# Side-chain replacements in a nanobody against a Rap1a domain protein

The target was a Rap1a immunity protein domain-containing protein from Gammaproteobacteria.

Target sequence: MKSMAGILALLLTTSLFTTSARSRDMDDQYAVFGVGAENCAAYLVARDHGGTAERWYHHWLAGFMTAVNNAAAGTYNILGDKRMADALDWLEGYCAANPNENFTSAVADLVTILYEERKNIAPGKQGGWNKLKSQPTPEP

Starting nanobody (VHH) sequence: QVQLQESGGGLVQAGGSLRLSCAASGSITDSDIMGWYRQAPGKQREFVAISYQGDTSLAGSVKGRFTISRDNAKNTVYLQMNSLEPEDTAVYYCNVDNDDGTYWGQGTQVTVSA

Co-folded model of the target and the binder:
Amino acid sequence: MKSMAGILALLLTTSLFTTSARSRDMDDQYAVFGVGAENCAAYLVARDHGGTAERWYHHWLAGFMTAVNNAAAGTYNILGDKRMADALDWLEGYCAANPNENFTSAVADLVTILYEERKNIAPGKQGGWNKLKSQPTPEP
Amino acid sequence: QVQLQESGGGLVQAGGSLRLSCAASGSITDSDIMGWYRQAPGKQREFVAISYQGDTSLAGSVKGRFTISRDNAKNTVYLQMNSLEPEDTAVYYCNVDNDDGTYWGQGTQVTVSA
Repeated sequence: MKSMAGILALLLTTSLFTTSARSRDMDDQYAVFGVGAENCAAYLVARDHGGTAERWYHHWLAGFMTAVNNAAAGTYNILGDKRMADALDWLEGYCAANPNENFTSAVADLVTILYEERKNIAPGKQGGWNKLKSQPTPEP
Repeated sequence: QVQLQESGGGLVQAGGSLRLSCAASGSITDSDIMGWYRQAPGKQREFVAISYQGDTSLAGSVKGRFTISRDNAKNTVYLQMNSLEPEDTAVYYCNVDNDDGTYWGQGTQVTVSA
């Protein structure tokens, strides 16, 4: 019983109230660009082959995580102490178990796990942090 | 609905070879993900290989020893296993992922004796 508008007695602004803007549409969907729209099997093949195809996923992932660092509350580095290579390896394991899943879904699950263990401590409490530092290159 | 039937398992000595086959009851295409997984006693199911859109991926532990191939005209996927080791002992499962869902075979036992 969540009718928005109501009769007189139901001037329950509550109806308007709480459906906040979501990061997705009303049907829990959102647009995915680039290789994020491919399934996990495509990622597995790209990892096995290496080269340009693998780099497309690497760059897509880096862009997604940079957006998370920028937008998620209390987040300097979603990776915490992990390297990008560790994230790519985790996704390979995930995708091996779930080859028909969308790659973006795999990355979203990874981010959920990483968020709980992220670095959210401002370096200033440790002294010295003044700017974003270069991250280790995921590819050796 | 797809039904999968594995065959070709058995007992083999270390260093030997086996070829597993998995016949699908329905039509399969390159856009369908076909693959092999294995489960040793007391362990979780583990990825072995997939074939997708004319390409393949293999688990690191079997690269160079195993090969996956498929014959869409026969609705069949194969796993050629060479240089077998005791650690390869497991029940091997075929699977197919398509637009309708994920389907699994009943498994075939592979046992590698030292």

The target site comprised helical residues Ala41, Ala42, Leu44, Val45, Asp48 and Ala96, and loop residues Asn39, Pro99 and Asn100. Numbering ran sequentially along each chain, without an antibody scheme. All structures and outcomes came from computational prediction, with nothing measured in the laboratory.

The starting nanobody met this site mainly through CDR2, with further contacts from CDR1, CDR3 and the framework. It served as the first running best, and each design was made from the running best and compared with it.

## 1. Ile33 to Phe and Thr56 to Ile

Replacing binder Ile33 with Phe and Thr56 with Ile gave a large predicted loss. In CDR1, Ile33 had rested against target Ala41, Pro99 and Asn100, while Thr56 in CDR2 had only grazed target Val45, Asp48 and His49. The variant could not be placed reliably. An aromatic ring may have fitted poorly at position 33, but the two effects were not separable.

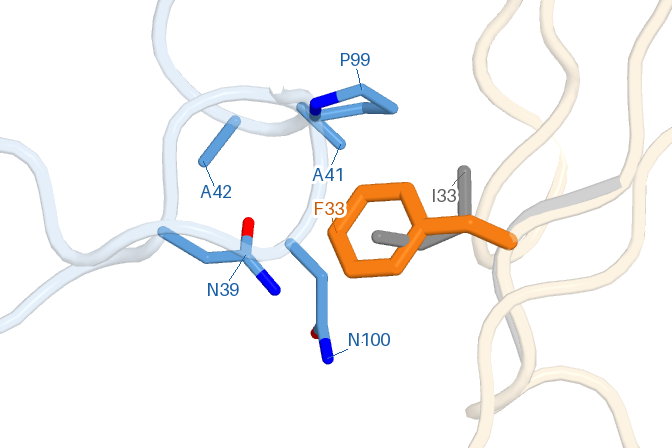
Ile33 to Phe, overlaid on the earlier pose, with the old side chain gray, the new one orange, and target Asn39, Ala41, Ala42, Pro99 and Asn100 blue. Dashes in these pictures mark polar contacts in a single prediction; the text goes by what most predictions agree on, which may be fewer bonds.

## 2. Asp55 to Gly

Binder Asp55 to Gly, in CDR2, came out ahead in the prediction and became the running best. The aspartate had lain against target Val45 and His49 and hydrogen-bonded to the histidine, whereas glycine merely brushed Val45. These lost contacts did not explain the gain. Removing a charge beside nonpolar Val45, or allowing the loop more backbone freedom, may have outweighed the hydrogen bond.

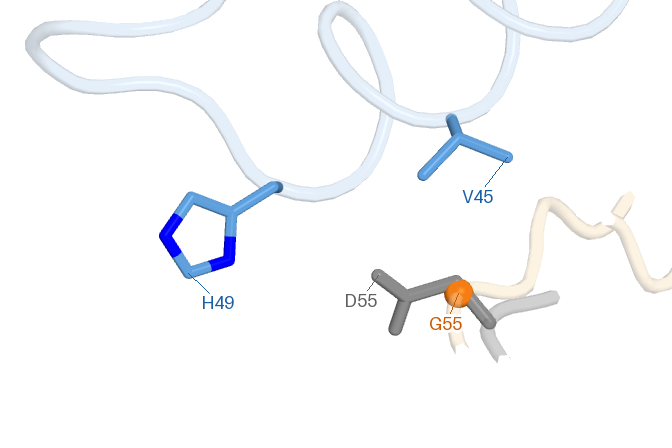
Asp55 to Gly beside target Val45 and His49.

## 3. Ser57 to Tyr

The calculation disfavored binder Ser57 to Tyr. This CDR2 serine had contacted target Leu44 and Asp48 and hydrogen-bonded to the Leu44 backbone. Tyrosine still touched Leu44 but bonded to target Glu92 instead. Binder Phe47 also lost contact with Leu44, and the binder Leu58 backbone lost its hydrogen bond to Asp48, suggesting that the large ring displaced its neighbors.

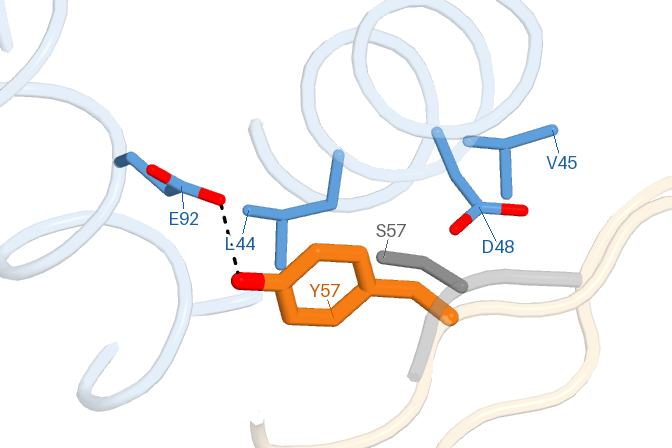
Ser57 to Tyr among target Leu44, Val45, Asp48 and Glu92.

## 4. Ile33 to Val and Gly55 to Lys

With binder Ile33 to Val and Gly55 to Lys, the design fell far behind in the prediction, and no dependable binding arrangement emerged. Valine removed a carbon from the side chain that had met target Ala41, Pro99 and Asn100, while lysine added length and charge near target Val45. Either could have been responsible.

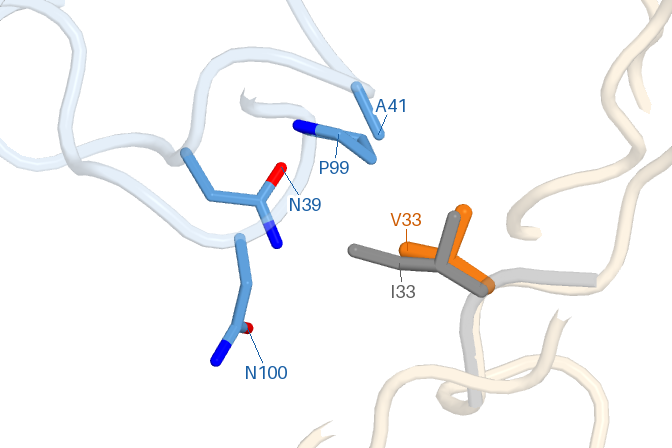
Ile33 to Val near target Asn39, Ala41, Pro99 and Asn100.

## 5. Ile50 to Leu

Binder Ile50 to Leu was predicted to destabilize the complex greatly. This CDR2 isoleucine had made nonpolar contacts with target Ala41 and Leu44, and the variant's placement was uncertain. Leucine has the same size but branches one carbon farther from the backbone, so the patch appeared to need a particular shape as well as hydrophobicity.

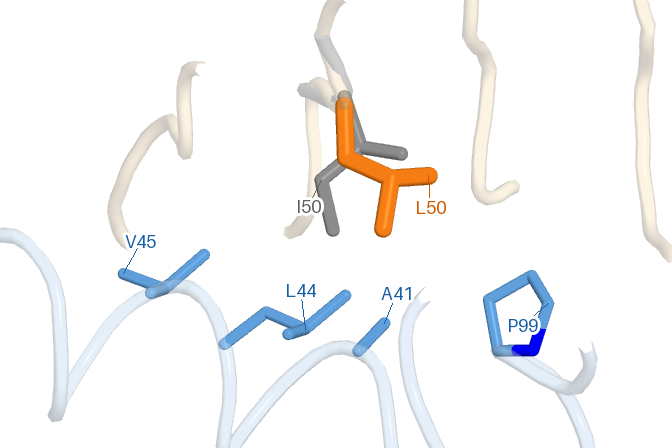
Ile50 to Leu, overlaid on the earlier pose, with target Ala41, Leu44, Val45 and Pro99.

## 6. Gly55 to Asp and Asp97 to Ser

Combining binder Gly55 to Asp with Asp97 to Ser produced a predicted loss. Asp55 recovered its contacts with target Val45 and His49, including the hydrogen bond. In CDR3, Asp97 had leaned on target Asn100, whereas serine only skimmed Pro99 and Asn100. Undoing the gain of design 2 could have accounted for the result, leaving serine's own effect unclear.

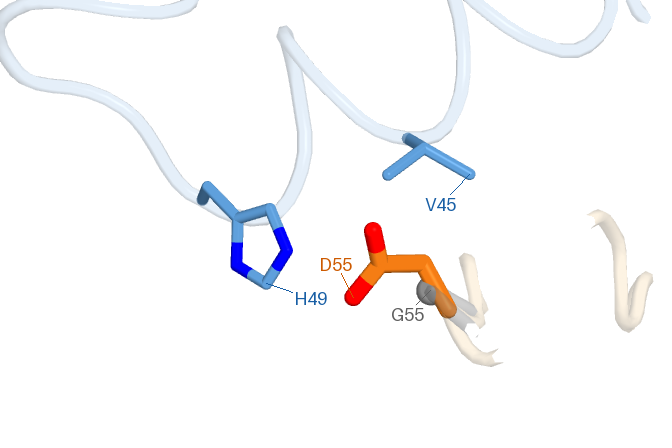
Gly55 to Asp beside target Val45 and His49.

## 7. Tyr52 to Val and Ser57 to Met

Binder Tyr52 to Val together with Ser57 to Met was strongly disfavored by the calculation. In CDR2, Tyr52 had covered target Asn39, Ala41 and Ala42 and hydrogen-bonded to Asn39. The new contacts could not be determined. Valine lacked both ring and hydroxyl, and methionine may have crowded target Leu44 and Asp48, but neither was tested alone.

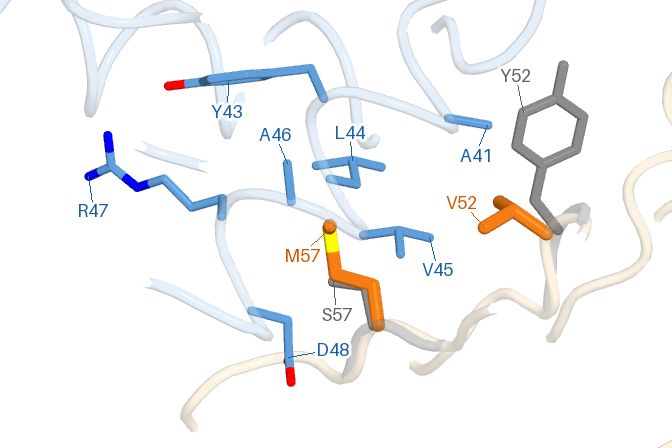
Tyr52 to Val and Ser57 to Met, overlaid on the earlier pose, with target residues including Ala41, Leu44, Val45 and Asp48.

## 8. Ile50 to Val

Changing binder Ile50 to Val caused a large predicted loss and left the nanobody without a reliable position on the target. Valine retained isoleucine's branching but was one carbon shorter, and perhaps failed to fill the space against target Ala41 and Leu44. Together with design 5, this suggested that both reach and shape mattered.

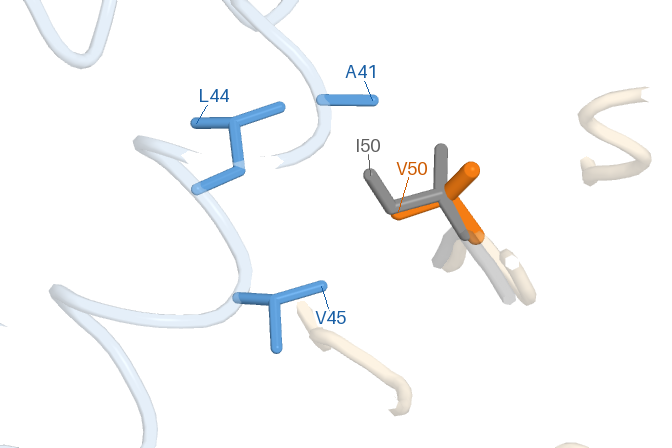
Ile50 to Val, overlaid on the earlier pose, with target Ala41, Leu44 and Val45.

## 9. Asp97 to Thr

Binder Asp97 to Thr came out far behind in the prediction. Aspartate had contacted target Asn100, but the modelled variant was too uncertain to interpret. Threonine branches close to the backbone and has a shorter polar reach, which may have suited this target loop poorly.

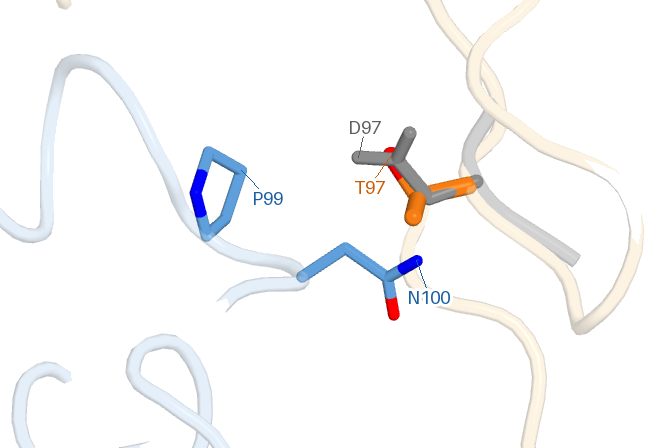
Asp97 to Thr, overlaid on the earlier pose, with target Pro99 and Asn100.

## 10. Asp97 to His

Binder Asp97 to His was predicted to destabilize the complex severely, again without a trustworthy arrangement of the chains. Although histidine can form hydrogen bonds, its ring may have been too bulky for the space aspartate had occupied beside target Asn100. Polarity alone seemed insufficient.

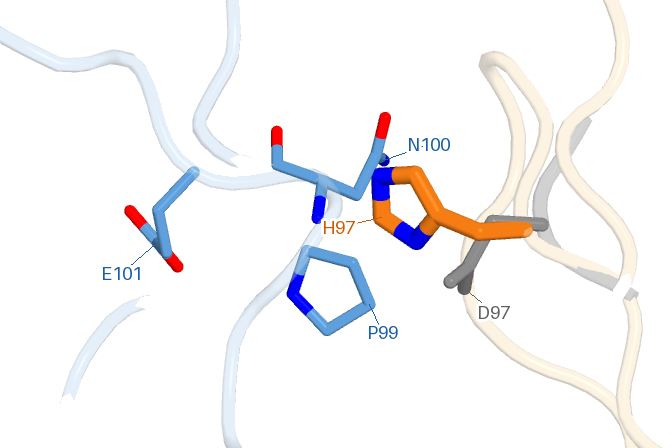
Asp97 to His, overlaid on the earlier pose, with target Pro99, Asn100 and Glu101.

## 11. Tyr52 to Glu and Asp97 to Gly

Pairing binder Tyr52 to Glu with Asp97 to Gly led to a large predicted loss, and the interface could not be defined. Glutamate put a charge in place of the ring over target Asn39, Ala41 and Ala42, while glycine removed the side chain that had met target Asn100. Both may have contributed.

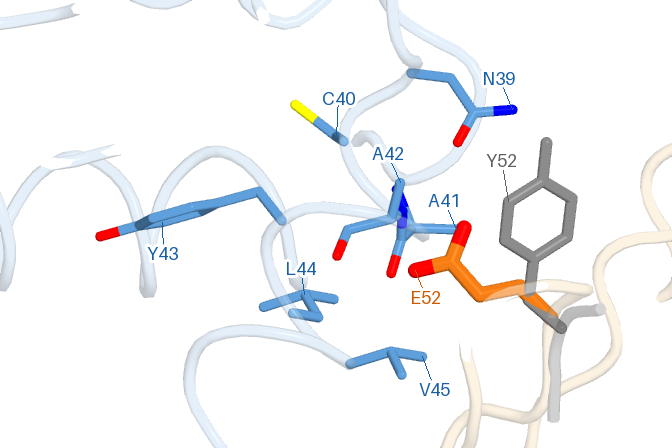
Tyr52 to Glu, overlaid on the earlier pose, with target residues Asn39 through Val45.

## 12. Tyr52 to Asp and Thr56 to Ile

The design carrying binder Tyr52 to Asp and Thr56 to Ile was heavily disfavored by the calculation and had no well-supported placement. A short, charged aspartate probably could not reproduce tyrosine's coverage of target Asn39, Ala41 and Ala42. Thr56 had made only marginal contact with target Val45 and Asp48, but Ile56 had also appeared in design 1 and could not be excluded as a cause.

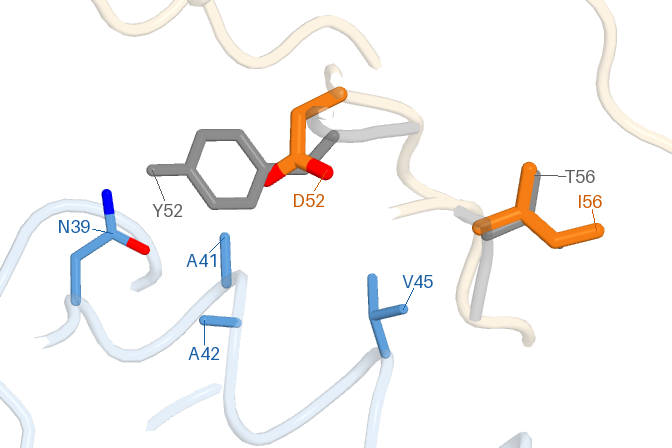
Tyr52 to Asp and Thr56 to Ile, overlaid on the earlier pose, with target Asn39, Ala41, Ala42 and Val45.

## 13. Ser57 to Ala and Asp100 to Lys

Binder Ser57 to Ala and Asp100 to Lys were together predicted to stabilize the complex, and both joined Gly55 in the running best. Alanine stayed against target Leu44 and Asp48 without serine's hydrogen bond, and binder Phe47 lost its Leu44 contact. Binder position 100, in CDR3, had no consistent target contact before or after.

The contacts therefore offered no clear explanation. A small methyl group may have suited Leu44, or the charge reversal may have acted at a distance.

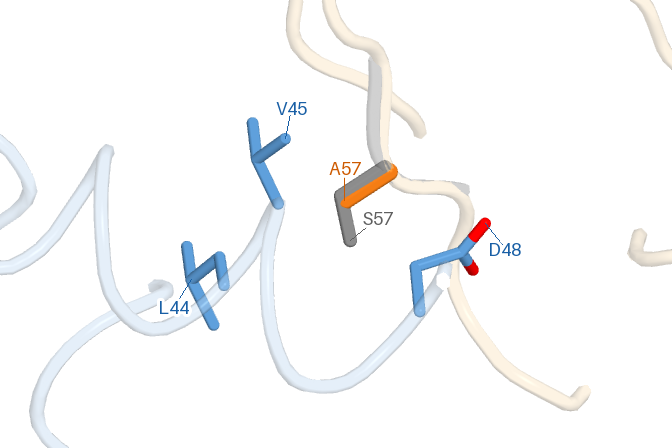
Ser57 to Ala beside target Leu44, Val45 and Asp48.

## 14. Ile50 to Leu and Asp97 to Leu

Binder Ile50 to Leu combined with Asp97 to Leu fell far behind the running best in the prediction. The former residues had contacted target Ala41 and Leu44, and target Asn100, respectively, but the new interface was unresolved. Leu50 alone had been strongly disfavored in design 5, so little could be inferred about Leu97.

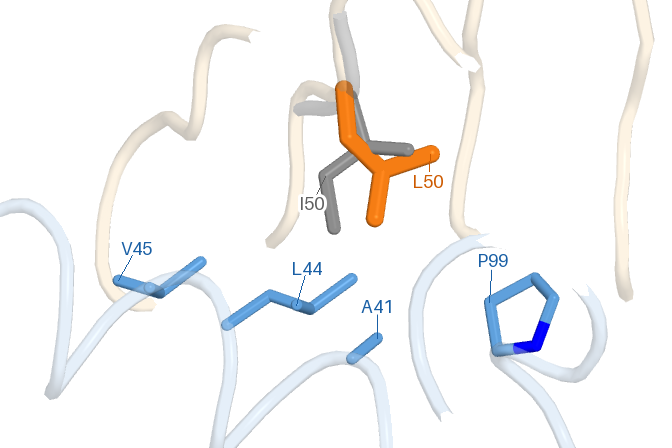
Ile50 to Leu, overlaid on the earlier pose, with target Ala41, Leu44, Val45 and Pro99.

## 15. Ser31 to Asn and Asp97 to Asn

Binder Ser31 to Asn with Asp97 to Asn yielded a predicted gain, and both replacements were carried forward. Position 31 in CDR1 made no persistent target contact in either form. Asn97 kept the contact with target Asn100, while binder Phe47 regained target Leu44 and binder Ile50 reached target Pro99.

Asparagine preserves aspartate's shape without its charge, which may have let the surfaces settle closer. An indirect contribution from Asn31 remained possible.

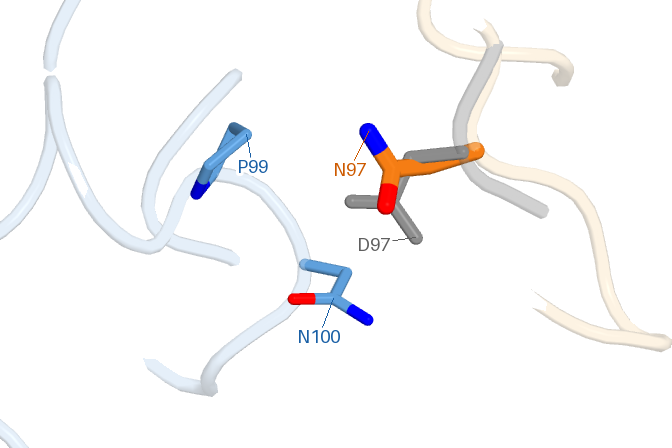
Asp97 to Asn beside target Pro99 and Asn100.

## 16. Gly55 to Tyr and Thr102 to Asp

Binder Gly55 to Tyr plus Thr102 to Asp was disfavored by the calculation. Tyrosine lay against target Val45 and His49, where glycine had only brushed Val45, and position 102 in CDR3 lost its faint contact with target Asn100. Binder Ala57 gained contact with Val45 and the binder Asn98 backbone hydrogen-bonded to Asn100, but binder Phe47 separated from target Leu44. The added contacts may have been outweighed by lost glycine flexibility or the new charge.

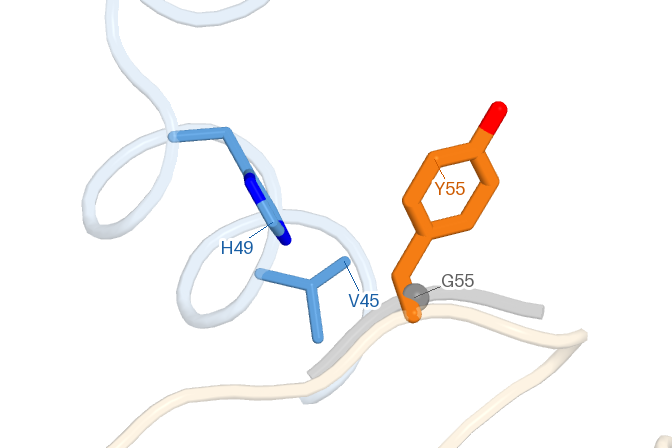
Gly55 to Tyr beside target Val45 and His49.

## 17. Ile33 to Ser and Gly55 to Ala

Binder Ile33 to Ser and Gly55 to Ala together brought a large predicted loss. Isoleucine had spanned target Ala41, Pro99 and Asn100, whereas serine scarcely reached Ala41. Binder Ala55 and Ala57 both settled against target Val45 without offsetting the loss. Removal of the nonpolar bridge at position 33 was a plausible cause, although it was not isolated.

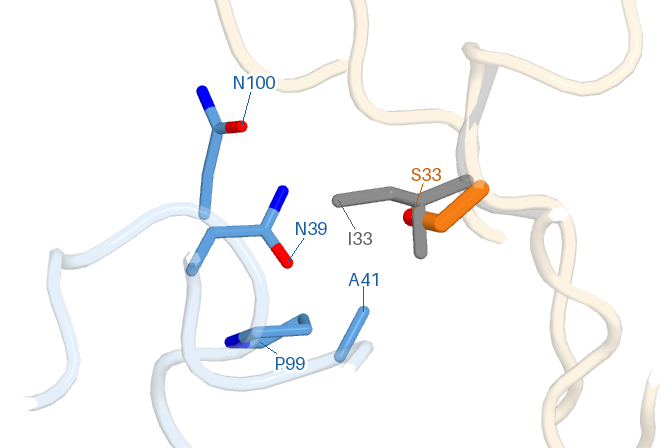
Ile33 to Ser near target Asn39, Ala41, Pro99 and Asn100.

## The final design and the target's preferences

Design 15 was the overall best and came out far ahead of the start in the prediction, with moderate confidence in its modelled interface. It carried Ser31 to Asn, Asp55 to Gly, Ser57 to Ala, Asp97 to Asn and Asp100 to Lys.

Final sequence: QVQLQESGGGLVQAGGSLRLSCAASGSITDNDIMGWYRQAPGKQREFVAISYQGGTALAGSVKGRFTISRDNAKNTVYLQMNSLEPEDTAVYYCNVNNDKGTYWGQGTQVTVSA

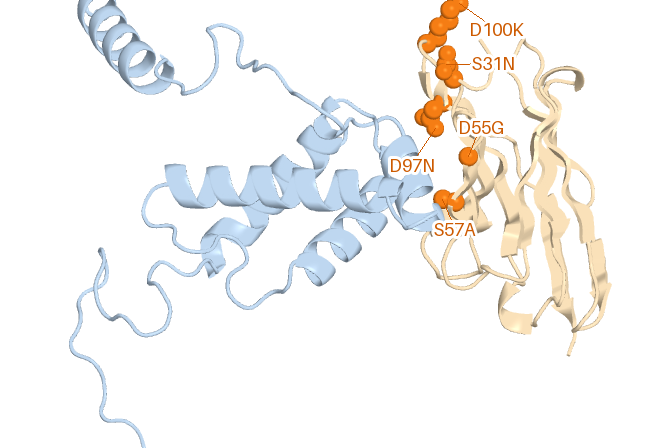
The whole final complex, with the target pale blue, the binder pale orange and side chains differing from the start as orange spheres.

The predictions favored a closely fitted nonpolar center over target Ala41, Leu44 and Pro99. Binder Ile50 was the clearest requirement, since even Leu and Val were strongly disfavored. Binder Ile33 and Tyr52, whose hydroxyl could bond to target Asn39, also appeared worth keeping, although they were only changed alongside other positions.

Four untested binder residues completed the interface. Tyr37 hydrogen-bonded to the target Ala96 backbone, Phe47 covered target Leu44 and Ala96, and target Asp48 received a backbone hydrogen bond from Leu58 and formed a salt bridge with Lys63.

Along the target helix bearing Leu44 and Val45, the calculation favored small binder residues: Gly at 55 and Ala or Ser at 57. Beside target Asn100, it favored the shape of Asn or Asp at binder position 97. Ala57 and Asn97 shared their gains with Lys100 and Asn31, respectively, whose roles remained unknown. The predictions argued against reshaping the central isoleucines, placing Thr or His at 97, and enlarging positions 55 or 57 merely to add contacts.